# Nanobody binder to bacterial thioredoxin 1

The target is thioredoxin 1 from bacteria, and the binder is a nanobody.

Target sequence: MEEWKPDQLKQSLDNGDKVFLKLWKRGCGICKLSNSATDRMEKNNTHGLTFAKINVDDHPEMLDLAGTGSLPLFFVFADKEKKGMYTGFKGLEKLQEFVDESLS

Starting nanobody: QVQLVESGGGLVQAGGSLRLSCVVSGSISSFNYMGWYRQAPGKQRELVAAIILGVIEDYVDSVKGRFTISKDNAKKTVYLQMNSLKPEDTADYFCNLRDLSRRRYEVWGQGTQVTVSS

Structure prediction before any mutation:
Amino acid sequence: MEEWKPDQLKQSLDNGDKVFLKLWKRGCGICKLSNSATDRMEKNNTHGLTFAKINVDDHPEMLDLAGTGSLPLFFVFADKEKKGMYTGFKGLEKLQEFVDESLS
Amino acid sequence: QVQLVESGGGLVQAGGSLRLSCVVSGSISSFNYMGWYRQAPGKQRELVAAIILGVIEDYVDSVKGRFTISKDNAKKTVYLQMNSLKPEDTADYFCNLRDLSRRRYEVWGQGTQVTVSS
């Protein structure tokens, strides 16, 4: 997954992309546990999503997309709209279900 | 000094539509969060819709598919298009702008009343 700044998210959405976004921070063990799952989801990419991550230590304003500071956070955006938000990591299958439901 | 003026509220029958406007005095480019909130009598103020970082639209579930937030930078205006209105949409509607890069910098409008009759 590519590391982005907030302006890159804005530009991608302005271009009409569907985006899977991970918010993470340094020292987040659960964020690290999710890395292999999100890499596999990017390779298998069943919905034509653009995959990206943003570090909230560097960009704390990104937490205003959610009502929580608990990490990791995952979002699906389509048509410039936040389609869904998922807090934490409970395995690849649950995260893929979240993506499928957000885009249905 | 930034001020927000809401307009477009009123009485409408269920199933009807209204478009709320929030006109910004000063520079709208100073804000990277633009939102509409509502407060019904005896209820807490709740988010209805927001544009975050100038691009991301977020909606409360009860209005998804019916309400659309938008902005016009040239007119310094934030809009809320409200379609398929229901009596439970009856509330005071408030415009809120924030600069998320500056802690606790936000501006509120005075509100516009929406009443949806059955």

All structures and binding outcomes on this page are computed predictions drawn from modelled interfaces; nothing here has been measured. Residue numbers count straight along each chain as shown, so the nanobody numbers are not those of a standard antibody scheme.

## 1. Tyr33→Asn

Benchmarked against the template, here the starting nanobody, the Tyr33→Asn variant is predicted to rank higher for binding. Position 33 lies in CDR1. Tyr33 makes no steady contact with the target, while Asn33 just reaches the target's Asp64. Nearby, the binder's Ile52 now rests against Asp64 as well, though Val55 loses its contact with the target's Leu13. A plausible reason is that a smaller, polar side chain suits the space beside an acidic residue better than a bulky aromatic ring. The mutation is kept, and Asn33 becomes part of the template.

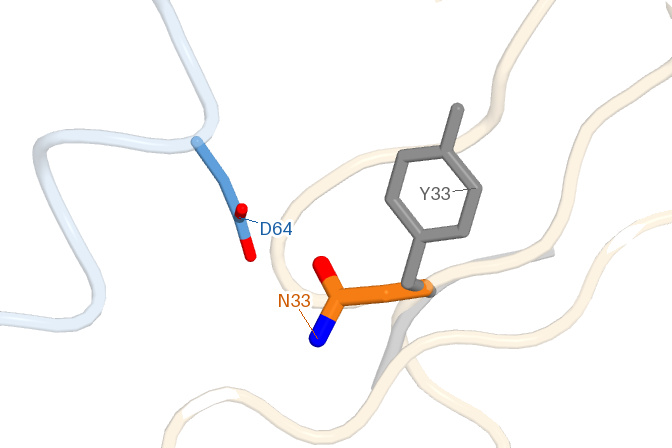
Close-up of Tyr33→Asn with the target's Asp64; the old side chain is gray, the new one orange and the target blue. These views use one predicted model apiece and draw its polar contacts as dashes; the text goes by what most predictions agree on, which may be fewer bonds.

## 2. Asp58→Asn

The modelled interface of the Asp58→Asn variant is likely worse than that of the template. Position 58 is in CDR2, where Asp58 forms a salt bridge with the target's Lys82 and also lies against it. Asn58 keeps only a marginal touch on that lysine, and Ile52 loses its contact with Asp64. The likely reason is charge: Asn is close to Asp in size but neutral, so it gives up the ionic pairing with Lys82, and no new contact makes up for it. The template keeps Asp58.

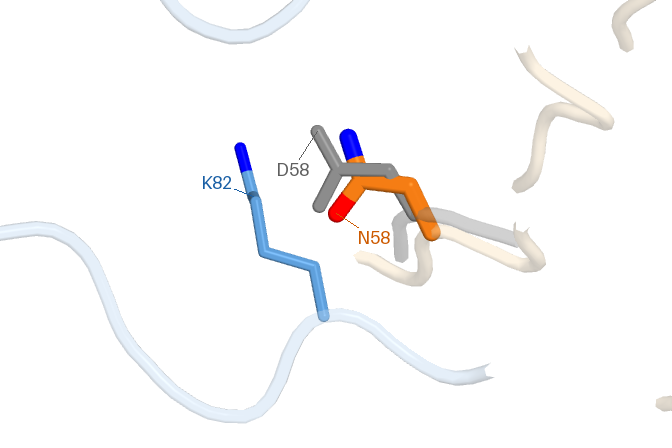
Close-up of Asp58→Asn with the target's Lys82.

## 3. Ile56→Leu

It is binding to the target that is assessed for the Ile56→Leu variant; the variant is predicted to bind far less strongly than the template. In CDR2, Ile56 sits among three hydrophobic target residues, Leu13, Leu65 and Phe77. With Leu56 the model finds no dependable placement for the binder, so there are no new contacts to compare. Ile and Leu are equally greasy and the same size, differing only in where the side chain branches. The inference is that this pocket is sensitive to side-chain shape as well as to hydrophobicity. Ile56 stays in the template.

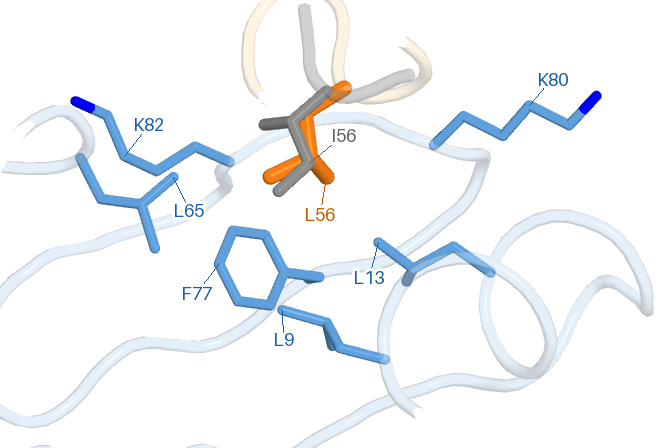
Close-up of Ile56→Leu with the target's Leu9, Leu13, Leu65, Phe77, Lys80 and Lys82.

## 4. Asp99→Gln

Under Asp99→Gln, predicted affinity for the target holds about steady. Position 99 is in CDR3, and neither the acid nor the longer, neutral amide makes a steady contact with the target. The one listed change is elsewhere: Asp58 no longer lies against Lys82. A side chain that does not engage the target has little direct influence on binding, which probably explains the flat result. The mutation is not carried forward, and the template keeps Asp99.

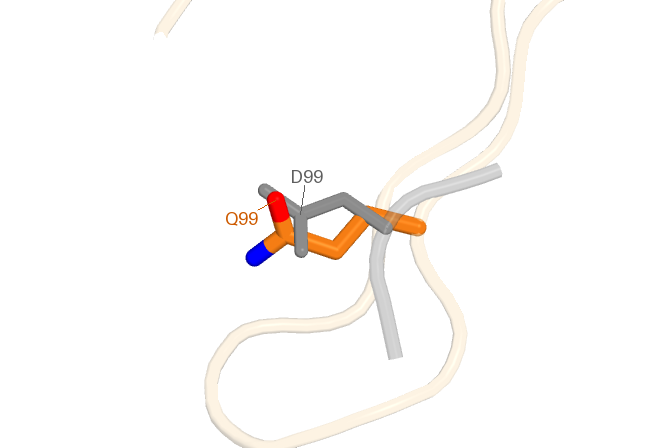
Close-up of Asp99→Gln; no target residue is close enough to be drawn.

## 5. Glu57→Lys

Status of Glu57→Lys: predicted affinity is roughly retained from the template. Residue 57, in CDR2, bonds to the target through its backbone, which hydrogen-bonds with the backbones of the target's Lys80 and Lys82. Those bonds are the same with either side chain. Swapping an acid for a base near two lysines might look costly, but the side chain itself has no listed contact, and the backbone bonds do not depend on its charge. That is the likely reason for the small effect. The template keeps Glu57.

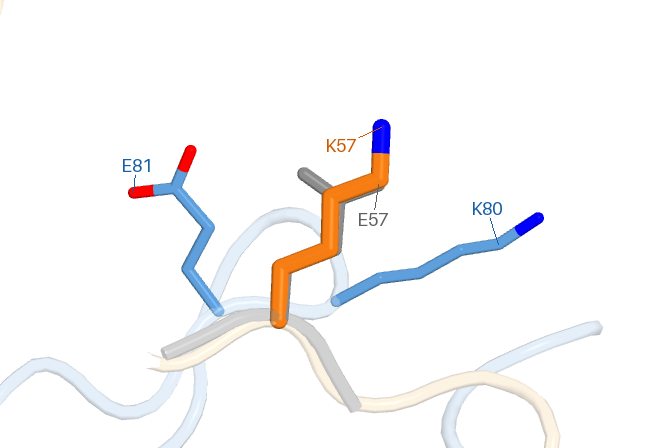
Close-up of Glu57→Lys with the target's Lys80 and Glu81.

## 6. Ile52→Val + Asp58→Ser + Tyr59→Asp

Benchmarked against the template, the variant with Ile52→Val + Asp58→Ser + Tyr59→Asp is predicted to rank higher for binding. All three positions are in CDR2. Val52 keeps the contacts of Ile52 with the target's Asp64 and Leu65. Ser58 loses the salt bridge to Lys82 but hydrogen-bonds to that residue and to the backbone of Leu65, which it also lies against. Tyr59 leaves the target's Glu81, and Asp59 only grazes Lys82.

The whole pose moves too. Phe31 in CDR1 now contacts the target's Pro6, Asp7 and Lys10, while Val55 loses Lys10 and Lys80, and Glu57 loses its backbone bond to Lys80. The new Phe31 contacts may help, but the gain cannot be assigned to any one mutation. All three join the template.

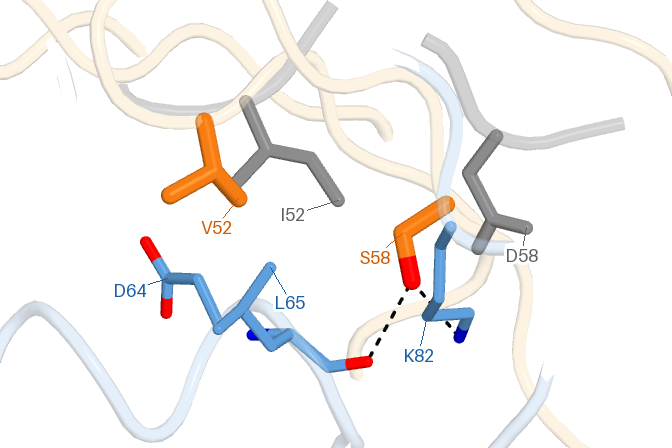
Close-up of Asp58→Ser and Ile52→Val with the target's Asp64, Leu65 and Lys82.

## 7. Phe31→His + Asn33→Thr + Val52→Ile

The modelled interface of the variant with Phe31→His + Asn33→Thr + Val52→Ile is likely far worse than that of the template. In the template, Phe31 rests against Pro6, Asp7 and Lys10, Asn33 hydrogen-bonds to Asp64 and to the backbone of Glu61, and Val52 covers Asp64 and Leu65. With all three changed, the model offers no trustworthy pose. His is smaller and more polar than Phe, so it may give a weaker hydrophobic contact with Pro6, but the combination does not show which mutation does the damage. None is kept.

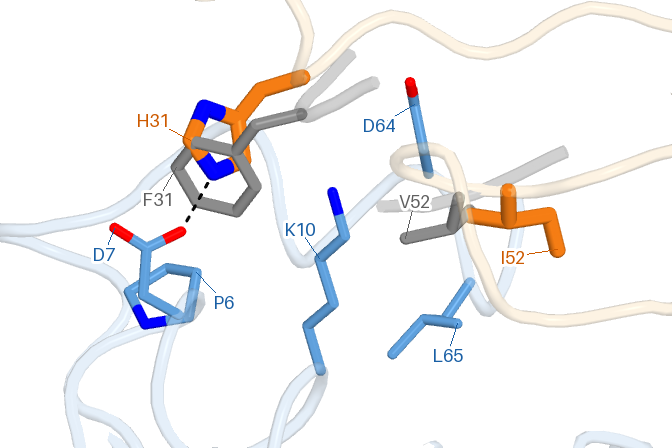
Close-up of Phe31→His and Val52→Ile with the target's Pro6, Asp7, Lys10, Asp64 and Leu65.

## 8. Val52→Ile

It is binding to the target that is assessed for the Val52→Ile variant; the variant is predicted to bind far less strongly than the template. This mutation restores the starting residue at position 52, now within the shifted pose. Ile52 touches the same two target residues as Val52, Asp64 and Leu65, so the contacts do not explain the drop. Ile is slightly larger, and one possibility is that the new pose leaves less room for it. Because this mutation alone brings a large loss, it could account for much of the previous candidate's result. Val52 stays.

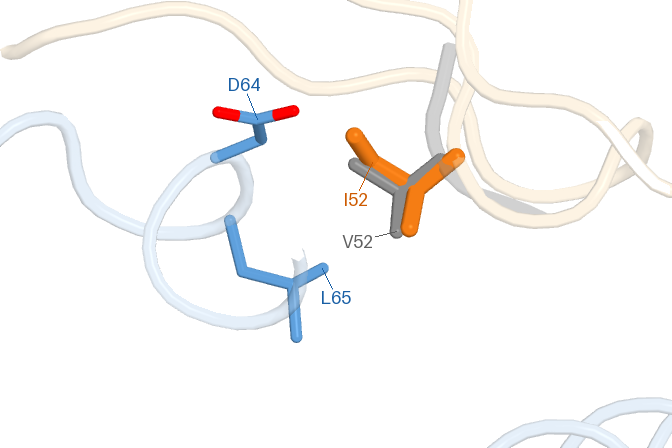
Close-up of Val52→Ile with the target's Asp64 and Leu65.

## 9. Asn33→Arg + Met34→Ile + Asp59→Tyr

Under Asn33→Arg + Met34→Ile + Asp59→Tyr, predicted affinity for the target goes down sharply. Asn33 supplies hydrogen bonds to Asp64 and to the backbone of Glu61. Met34, also in CDR1, has no steady contact with the target, and Asp59 in CDR2 barely meets Lys82. The triple variant gives no reliable pose. Arg could in principle attract the target's acids, but it is much larger than Asn and may not fit in its place. The three effects cannot be separated, and the template is unchanged.

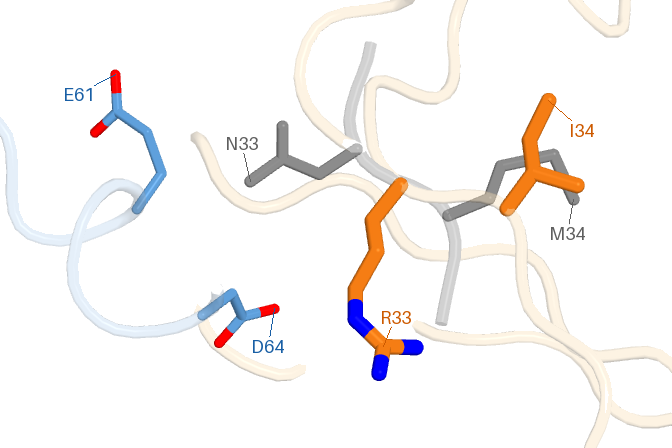
Close-up of Asn33→Arg and Met34→Ile with the target's Glu61 and Asp64.

## 10. Ser58→Asn

Status of Ser58→Asn: predicted affinity is diminished versus the template. Asn58 keeps the hydrogen bonds to Lys82 and to the backbone of Leu65, still lies against Leu65, and adds a hydrogen bond to the backbone of Asp64. On contacts alone it looks at least as good as Ser58, so they do not explain the loss. Asn is bulkier than Ser, and a tighter fit could carry a cost that a contact list does not show. Ser58 remains in the template.

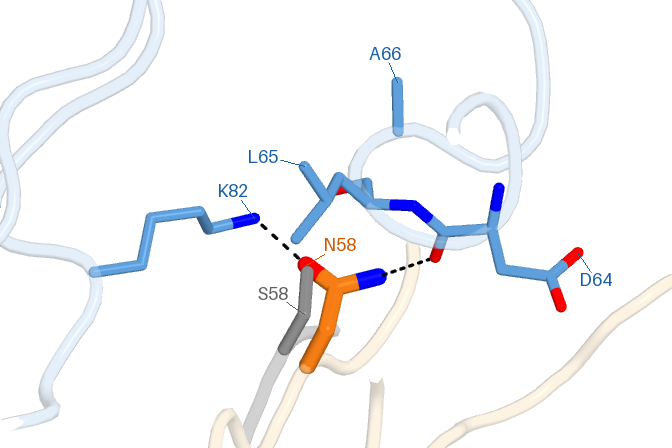
Close-up of Ser58→Asn with the target's Asp64, Leu65, Ala66 and Lys82.

## 11. Leu100→Trp

Benchmarked against the template, the Leu100→Trp variant is predicted to rank far lower for binding. Leu100, in CDR3, sits against the target's Glu61. Trp100 covers Glu61 and Pro60, and elsewhere Val55 gains Lys10 and Ile56 gains Leu9. In exchange, Phe31 loses Asp7 and Lys10, and Leu53 loses Leu9. Trp is far larger than Leu, so it may gain local surface while disturbing contacts made by the other loops. Leu100 is retained.

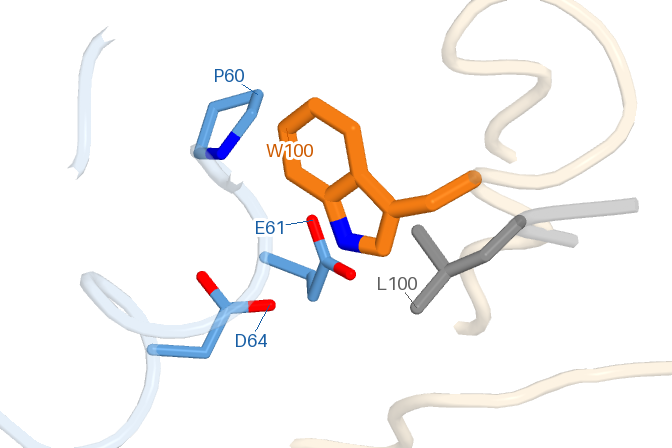
Close-up of Leu100→Trp, with the old binder laid onto the new pose, and the target's Pro60, Glu61 and Asp64.

## 12. Ser58→Glu

The modelled interface of the Ser58→Glu variant is likely far worse than that of the template. Ser58 hydrogen-bonds to Lys82 and to the backbone of Leu65, and rests against Leu65. With Glu58 no credible pose emerges. An acid could pair with Lys82 in principle, but Glu is much longer than Ser, and that extra length is the likeliest obstacle at such a close contact. The template keeps Ser58.

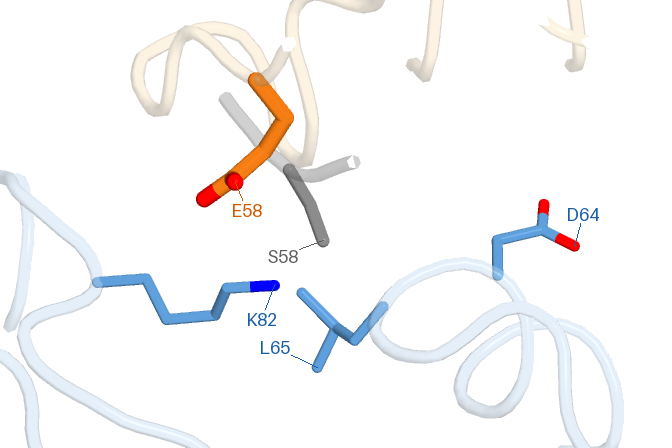
Close-up of Ser58→Glu with the target's Asp64, Leu65 and Lys82.

## 13. Ser30→Tyr + Val52→Asp + Ile56→Phe

It is binding to the target that is assessed for the variant with Ser30→Tyr + Val52→Asp + Ile56→Phe; the variant is predicted to bind far less strongly than the template. Ser30 in CDR1 has only a faint contact with the target's Lys10. Val52 lies against Asp64 and Leu65, and Ile56 fills the patch formed by Leu13, Leu65 and Phe77. The variant has no pose worth trusting. Asp52 would bring a negative charge close to the negative Asp64, a likely source of repulsion, though the loss cannot be divided among the three. None is carried forward.

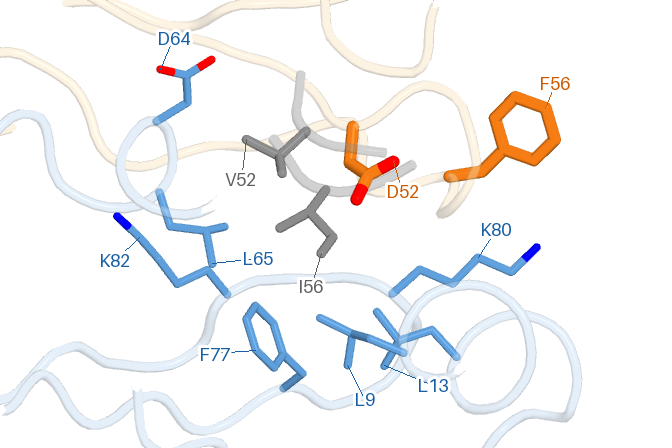
Close-up of Ile56→Phe and Val52→Asp, with the variant laid onto the earlier design's pose, and the target's Leu9, Leu13, Asp64, Leu65, Phe77, Lys80 and Lys82.

## 14. Arg98→Lys

Under Arg98→Lys, predicted affinity for the target goes up. Position 98 is in CDR3, where Arg98 forms a salt bridge with the target's Asp64. Lys98 is also positively charged and keeps that bridge. In addition, Tyr37, a framework residue of the binder, gains a hydrogen bond to Asp64. Lys has a slimmer end group than Arg, which may leave Tyr37 room to share the same acid. Lys98 enters the template.

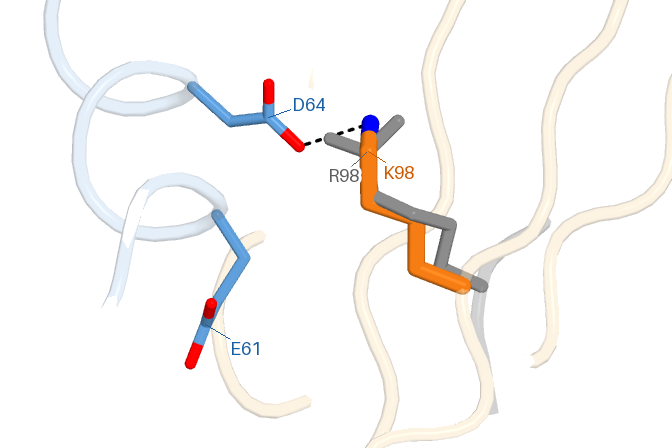
Close-up of Arg98→Lys with the target's Glu61 and Asp64.

## 15. Ala50→Lys + Ile56→Trp + Ser58→Asp

Status of Ala50→Lys + Ile56→Trp + Ser58→Asp: predicted affinity is greatly diminished versus the template. All three positions are in CDR2. Ala50 has a slight contact with Asp64, Ile56 sits against Leu13, Leu65 and Phe77, and Ser58 hydrogen-bonds to Lys82 and to the backbone of Leu65. The variant yields no firm pose. Trp is much bulkier than Ile and may overfill the hydrophobic patch, but the other two mutations could contribute just as well. The template stands.

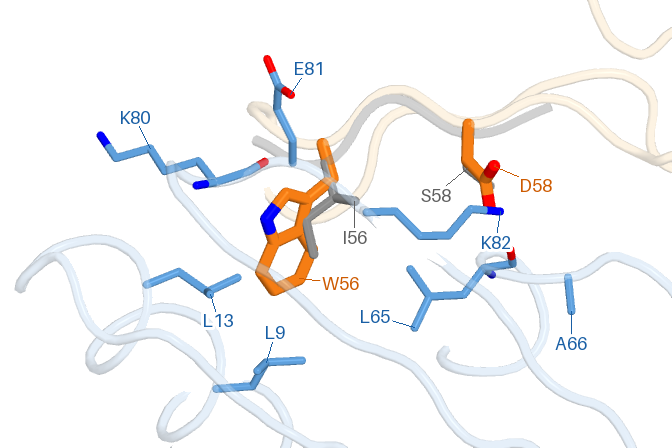
Close-up of Ile56→Trp and Ser58→Asp, with the variant laid onto the earlier design's pose, and the target's Leu9, Leu13, Leu65, Ala66, Lys80, Glu81 and Lys82.

## 16. Leu53→Ile + Ile56→Phe + Leu100→Arg

Benchmarked against the template, the variant with Leu53→Ile + Ile56→Phe + Leu100→Arg is predicted to rank far lower for binding. Leu53, in CDR2, reaches the target's Pro6, Leu9, Lys10 and Met62. Ile56 holds its three hydrophobic neighbors, and Leu100 in CDR3 covers Glu61. No convincing pose survives the triple change. Phe is larger than Ile and may not fit the patch at position 56, although the combination leaves the cause open. None of the three is kept.

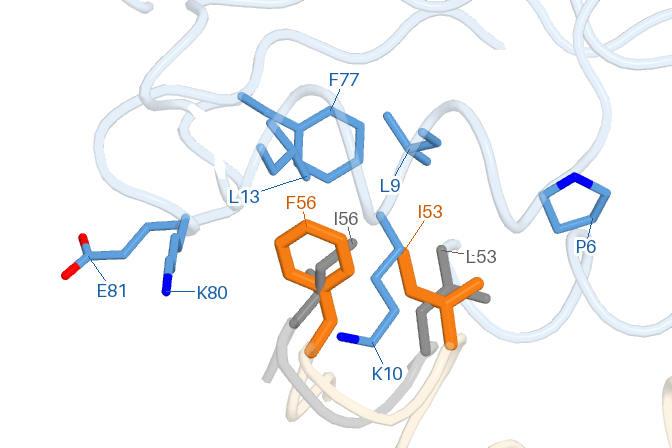
Close-up of Ile56→Phe and Leu53→Ile with the target's Pro6, Leu9, Lys10, Leu13, Phe77, Lys80 and Glu81.

## 17. Val52→Tyr

The modelled interface of the Val52→Tyr variant is likely far worse than that of the template. Tyr52 still contacts Asp64 and Leu65, as Val52 does, but the pose shifts around it. Asn33 loses its hydrogen bond to the backbone of Glu61, Tyr37 loses its hydrogen bond to Asp64, and Leu47 in the framework no longer touches Asp64. The much larger aromatic side chain probably pushes the binder out of the arrangement that supports those contacts. Val52 stays.

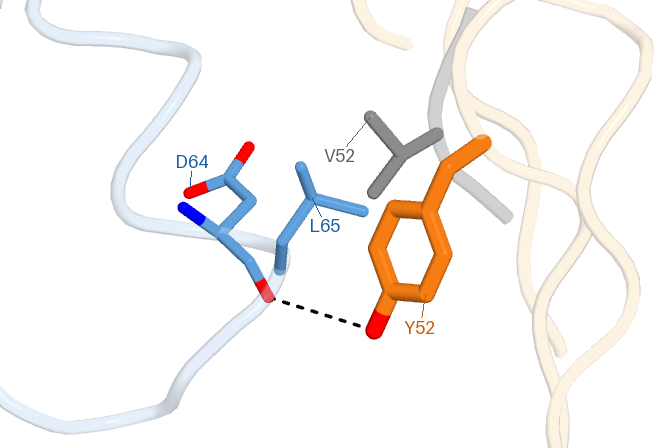
Close-up of Val52→Tyr with the target's Asp64 and Leu65.

## The best design

The best design is the template left after Arg98→Lys. It carries Tyr33→Asn, Ile52→Val, Asp58→Ser, Tyr59→Asp and Arg98→Lys, and is predicted to bind far better than the starting nanobody.

Final nanobody: QVQLVESGGGLVQAGGSLRLSCVVSGSISSFNNMGWYRQAPGKQRELVAAIVLGVIESDVDSVKGRFTISKDNAKKTVYLQMNSLKPEDTADYFCNLKDLSRRRYEVWGQGTQVTVSS

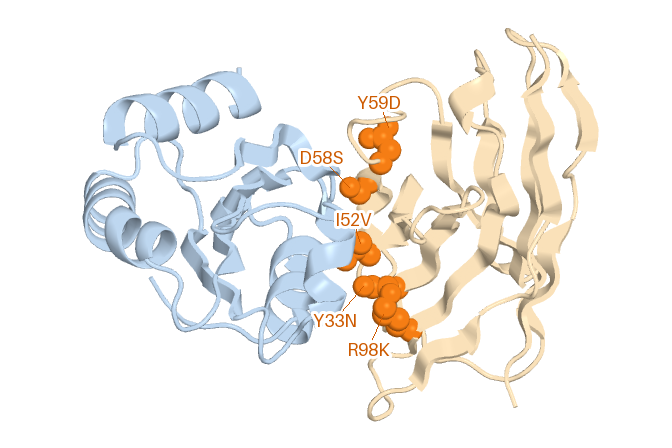
The whole final complex, with the target pale blue, the binder pale orange and the side chains that differ from the start shown as orange spheres.

## What this target wants from a binder

The predictions favor a binder that combines a snug hydrophobic contact with polar and positive groups around the target's Asp64. On the hydrophobic side, Ile56 meets Leu13, Leu65 and Phe77. Leu alone is predicted to be far worse there, and Phe and Trp appear only in combinations that fail. Phe31 and Leu53 extend this contact over Pro6 and Lys10, but their replacements were tried only alongside other mutations, so their importance is less certain.

Around Asp64, position 98 wants a positive charge, with Lys favored over Arg. Position 33 favors Asn over Tyr; Thr and Arg there were tested only in groups. Position 52 wants a small hydrophobic residue: in the shifted pose, Val is favored strongly over both Ile and Tyr, even though all three touch the same target residues.

Position 58 favors a short polar side chain that can hydrogen-bond to Lys82 and to the backbone of Leu65. In the current pose, Ser is preferred to Asn and strongly preferred to Glu, although Ser itself arrived with two other mutations. At position 100, Leu is strongly favored over Trp.

The main thing to avoid is added bulk at positions 52, 58 and 100, even when it brings new contacts. A negative charge facing Asp64 also looks risky, though it was never tested alone. Positions 57 and 99 appear tolerant, at least in the early template where they were tried.